# Residue replacements in a minibinder against LptE

The target was the LPS-assembly lipoprotein LptE from Hahella.

Target sequence: MSKHKNAVWMGVLVSASIVSGCGFHLRGQVDLPDNLKQMALSCPQESSRDLCLNLKKSLEQAGIQILDSTDDAAVLSINDVKDQRRAVSIGNDAGVAEYEVTRSVKFSFTDAEGNPVIADGKTSQFQSYRFDETSVLGKDKEEEQIRKELNQLLAQDILNRVAVSASRL

Starting binder sequence: GVELYKEYVKYLEDSYKRKTENASEDDAKYYRDLFKQDIETAKFLVEAGYKYYKEQGPEKYKELLKEKKELIEEMEKILEELKKLD

Every binding outcome, like every structure, came from computation rather than measurement.

## Trial 1: Y5Q/D27Y

Y5Q/D27Y did essentially nothing to predicted binding relative to the parent sequence, the best design so far. In binder helix 1, Q5 lost the tyrosine's packing against target E133 and V136. In helix 2, Y27 removed a negative charge near target E46 but gave up hydrogen bonds to target S47. Gains and losses may have cancelled, and neither replacement was kept.

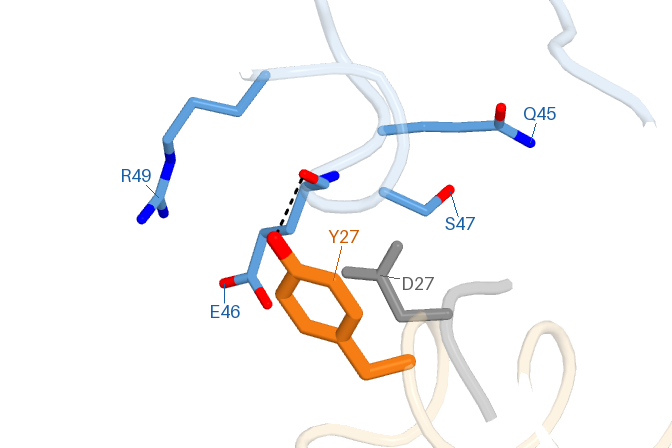
D27Y near target Q45, E46, S47 and R49, with the old side chain gray, the new one orange and target residues blue. In every panel, a dashed line is a polar contact in that particular model; a bond that most other predictions lack is treated as absent in the text.

## Trial 2: Y8I/D27Y

Y8I/D27Y left the design an about equally good binder in the prediction. I8 still lay against target V136 and reached F131, but lost the hydrogen bond to target K139. Y27 behaved as before, and the parent sequence stayed.

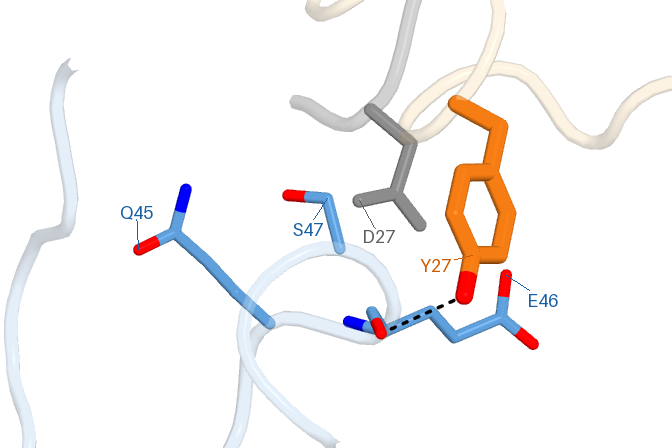
D27Y beside target Q45, E46 and S47.

## Trial 3: D26N/L34D

With D26N/L34D in place, the modelled binder appeared to match the parent sequence, which was retained. N26 preserved the contact with target Q45. D34 traded leucine's packing on target D83 for a salt bridge to target R85, a gain perhaps offset by repulsion from D83.

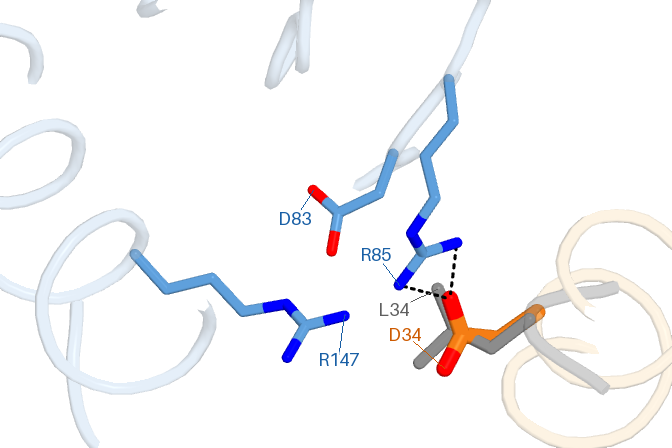
L34D among target D83, R85 and R147.

## Trial 4: Q37R/F44L

Q37R/F44L was flagged for a possible loss of predicted affinity. Binder Q37 had hydrogen-bonded to the target backbone at D83 and R85, while F44 had covered target I90. The variant could not be placed reliably, so its contacts offered no explanation.

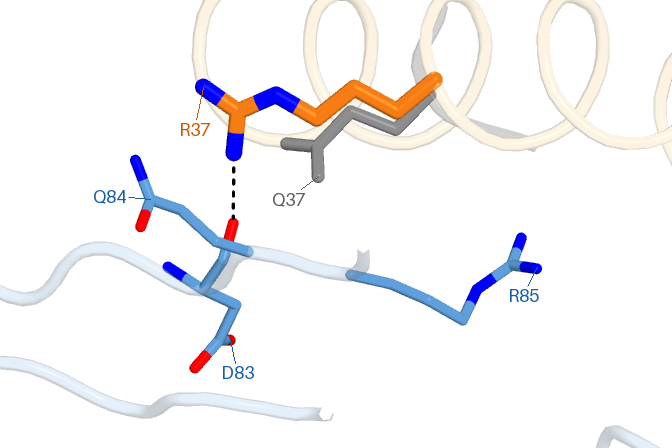
Q37R beside target D83, Q84 and R85.

## Trial 5: Y30F/L34Y

Predicted binding after Y30F/L34Y was worse than that of the parent sequence, and no dependable pose emerged. Phenylalanine lacked the hydroxyl through which Y30 had bonded to target D83 and R103. That loss, or crowding by the larger Y34, may have been responsible.

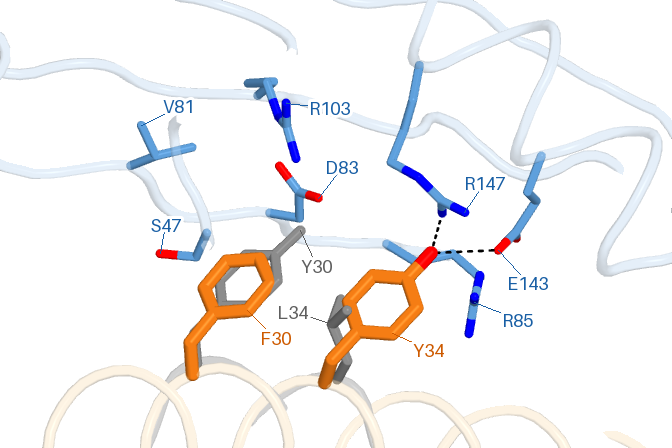
Y30F/L34Y with target residues including D83, R85 and R103.

## Trial 6: D38E/T41P

When D38E/T41P was tried, modelled binding dropped and the binder's placement became uncertain. D38 had formed salt bridges with target R85 and K139, and T41 had hydrogen-bonded to the same arginine. Proline may have distorted helix 2, although the longer glutamate could also have fitted poorly.

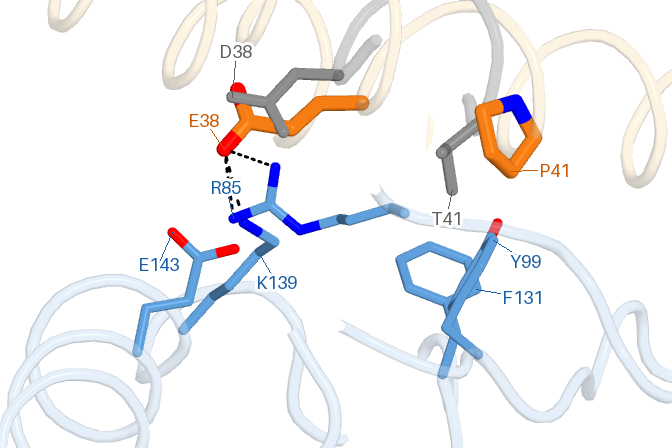
D38E/T41P near target R85, Y99, F131, K139 and E143.

## Trial 7: D26R/Y30D

D26R/Y30D reduced predicted binding and gave no trustworthy complex. Aspartate removed the ring that had rested on target S47, V81 and D83, and may have repelled the last of these. The effect of R26, at a position facing target Q45, could not be separated.

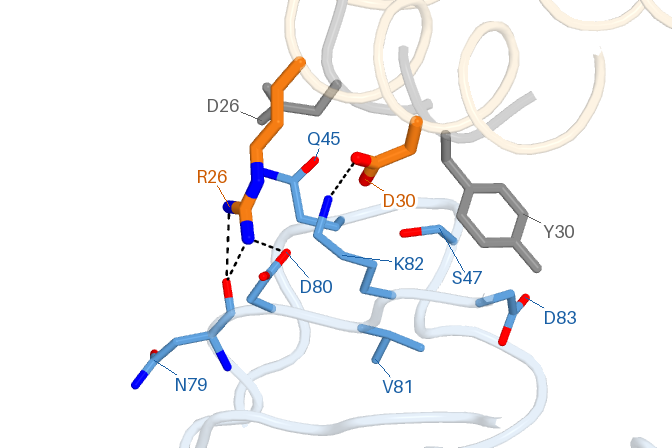
D26R/Y30D with target residues including Q45, V81 and D83.

## Trial 8: Y30N/Q37E

Y30N/Q37E left a weaker predicted binder with no settled pose. N30 was probably too short to reproduce tyrosine's bonds to target D83 and R103. E37, unlike glutamine, had no side-chain amide to donate a hydrogen bond to the target backbone.

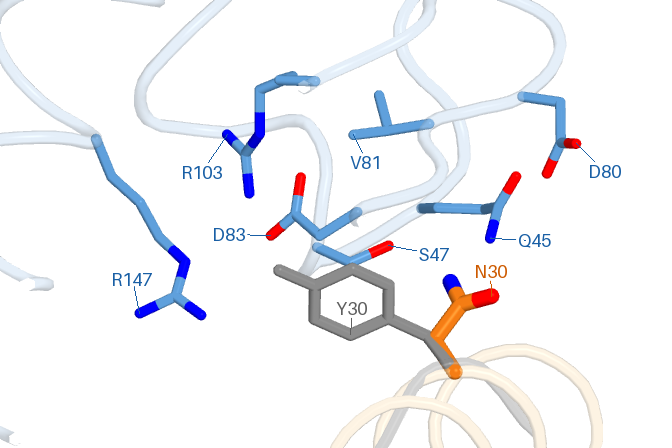
Y30N laid onto the parent's pose, near target S47, V81, D83 and R103.

## Trial 9: Y30F/L34F

With Y30F/L34F in place, the modelled binder appeared to underperform the parent sequence, and its position was unresolved. The hydroxyl serving target D83 and R103 was again removed alongside the addition of a ring at binder position 34, so the two possible causes remained entangled.

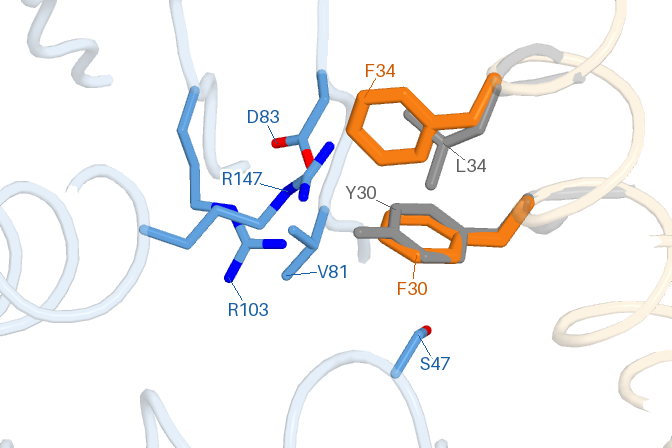
Y30F/L34F laid onto the parent's pose, near target S47, V81, D83, R103 and R147.

## Trial 10: D27S/T41R

The prediction for D27S/T41R pointed to a possible affinity loss, without a reliable pose. Serine may have weakened the hydrogen bonds that D27 had made to target E46 and S47. Arginine put a long, positive side chain where threonine had touched target R85, plausibly causing repulsion.

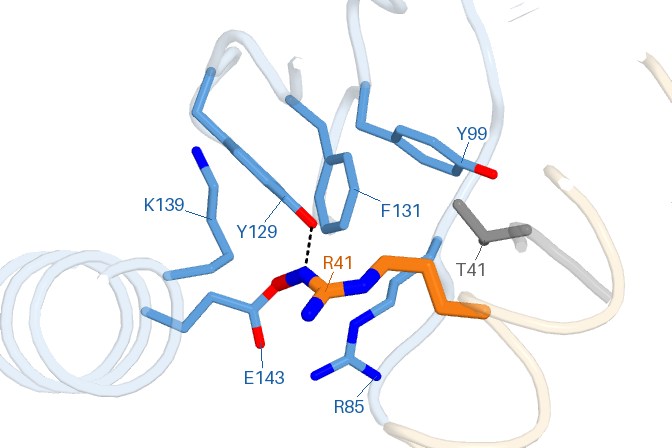
T41R with target residues including R85, Y99 and K139.

## Trial 11: S15K/D26K

Computed binding after S15K/D26K was far better than that of the parent sequence, still the starting design. S15 had made no steady contact, whereas K15 formed a salt bridge with target D140. K26 stayed against target Q45, reached D80 and hydrogen-bonded to the target backbone at N79. Both lysines probably suited these acidic surroundings, and the pair was carried forward.

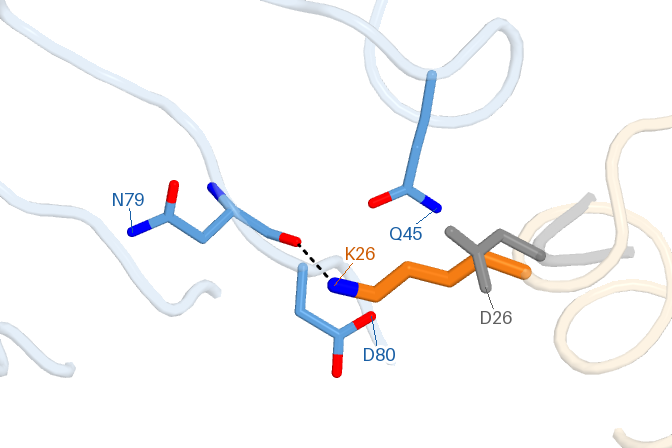
D26K beside target Q45, N79 and D80.

## Trial 12: D27E/A48R

On trying D27E/A48R, binding fell in the model. E27 kept aspartate's hydrogen bonds and its like-charge encounter with target E46, while R48 pressed on target A94, which alanine had only grazed. Binder Y30 lost packing against target V81 and D83, suggesting an indirect cost. The pair was dropped.

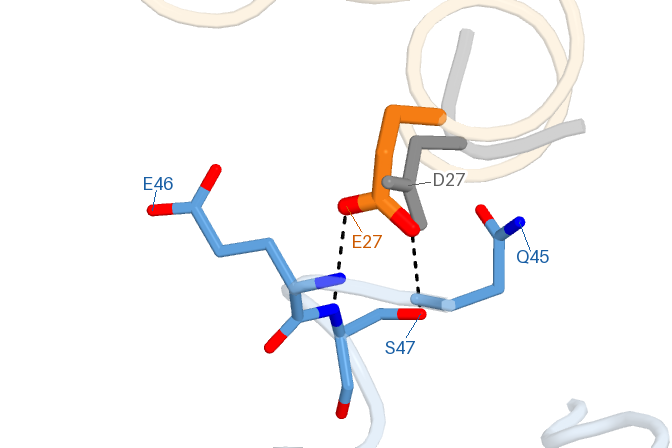
D27E beside target Q45, E46 and S47.

## Trial 13: Q37Y/Y52L

Q37Y/Y52L greatly reduced predicted binding, and no credible arrangement was found. The variant lacked both the amide that had engaged the target backbone at D83 and R85 and the ring that had touched target D93. Either loss could have contributed.

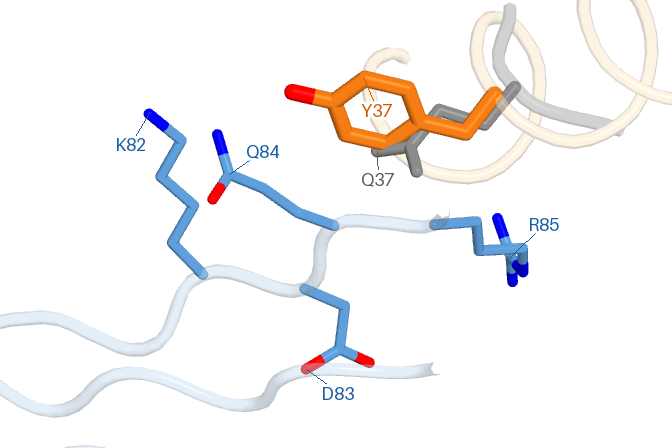
Q37Y near target K82, D83, Q84 and R85.

## Trial 14: T41I/A48R

T41I/A48R made the design a stronger predicted binder. I41 surrendered threonine's hydrogen bond but still nestled against target R85 and Y99, suggesting that a nonpolar side chain suited this site. R48 reached target I90. Because A48R had also appeared in a weaker variant, its own value was uncertain. Both replacements entered the parent sequence.

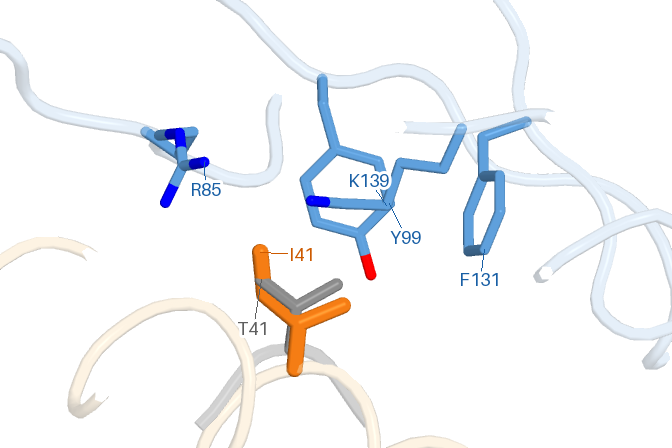
T41I among target R85, Y99, F131 and K139.

## Trial 15: Y5F/D33N

With Y5F/D33N in place, the binder was predicted to fall short of the parent sequence. F5 still contacted target V136 but lost tyrosine's hydrogen bond to the target backbone at E133. Binder position 33 only skimmed the target before and after, making the missing hydroxyl the likelier cause.

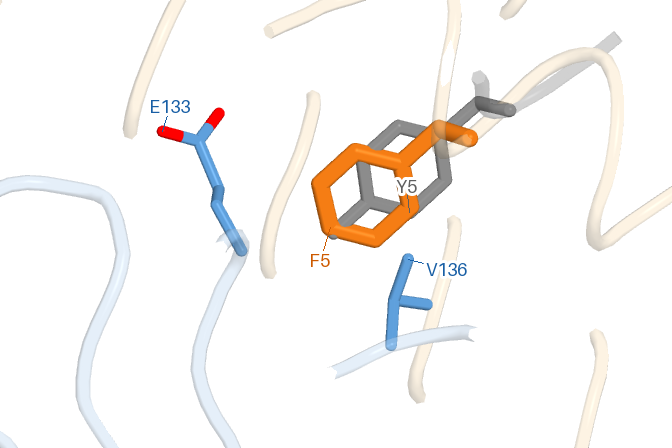
Y5F beside target E133 and V136.

## Trial 16: Q37D/R48L

Q37D/R48L was flagged for a large predicted affinity loss. The shorter D37 gained a salt bridge with target R85, but lost the bond to the target backbone at D83 and the packing on target Q84. L48 left target I90 and scarcely reached G91. The new charge pair apparently could not compensate.

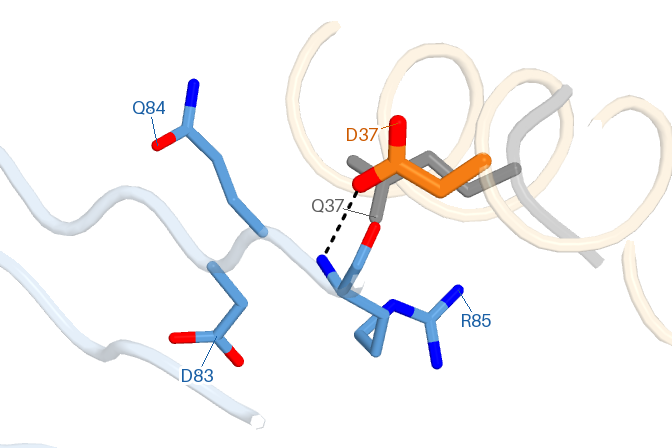
Q37D beside target D83, Q84 and R85.

## Trial 17: L4I/L45W

Predicted binding after L4I/L45W was far better than that of the parent sequence. L45 had touched target F131 and E133. W45 kept both, spread across target I90, G95 and A97, and hydrogen-bonded to target Y99. I4 shifted from target T134 and V136 to V136 and L137. The broad indole ring offered a plausible explanation, although neither replacement was tested alone. Both were kept.

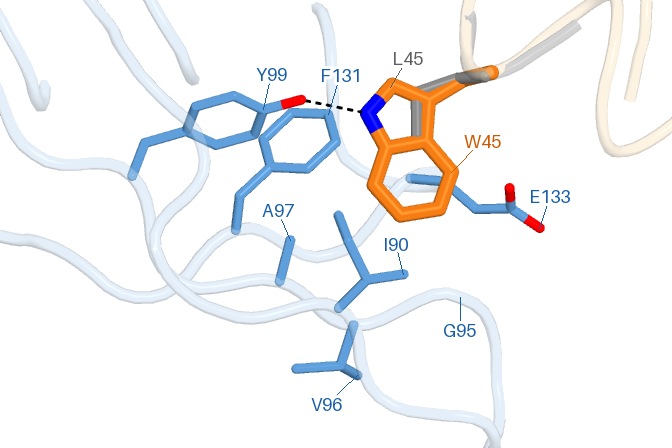
L45W with target residues including I90, G95, A97, Y99 and F131.

## Trial 18: D27H/F44Y

When D27H/F44Y was tried, modelled binding dropped sharply. H27 still touched target E46 but lost aspartate's hydrogen bonds to E46 and S47. Y44 lay on target V96 instead of I90, which binder W45 also ceased to touch. Disruption at either site may have mattered, and the pair was discarded.

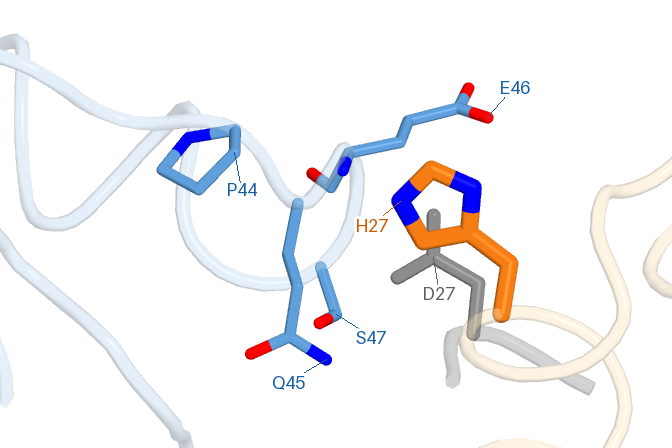
D27H near target P44, Q45, E46 and S47.

## What LptE wants from a binder

The best design came from trial 17. It carried L4I/S15K/D26K/T41I/L45W/A48R and was predicted to bind far better than the starting design.

Final binder sequence: GVEIYKEYVKYLEDKYKRKTENASEKDAKYYRDLFKQDIEIAKFWVERGYKYYKEQGPEKYKELLKEKKELIEEMEKILEELKKLD

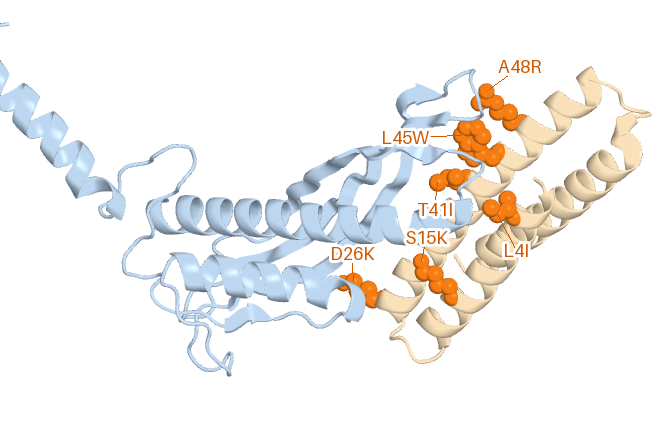
The final complex, with the target pale blue, the binder pale orange and side chains that differ from the start as orange spheres.

Along binder helix 2, the predictions favored retaining a set of polar contacts: D27 with target E46 and S47, Y30 with target D83 and R103, Q37 with the target backbone at D83 and R85, and D38 with target R85 and K139. Farther along, they favored nonpolar and aromatic side chains, with I41, F44 and W45 covering the surface around target I90, Y99 and F131. K26 and R48 flanked this stretch with hydrogen bonds to the target backbone.

On helix 1, the favored design set I4, Y5 and Y8 against target V136, kept the Y5 hydroxyl, and offered the positive K15 to target D140.

The predictions disfavored every variant that replaced binder Y30, Q37 or F44, as well as those with proline or arginine at 41, a ring at 34, or serine, glutamate or histidine at 27. Since all replacements came in pairs, these preferences for individual positions remained inferences.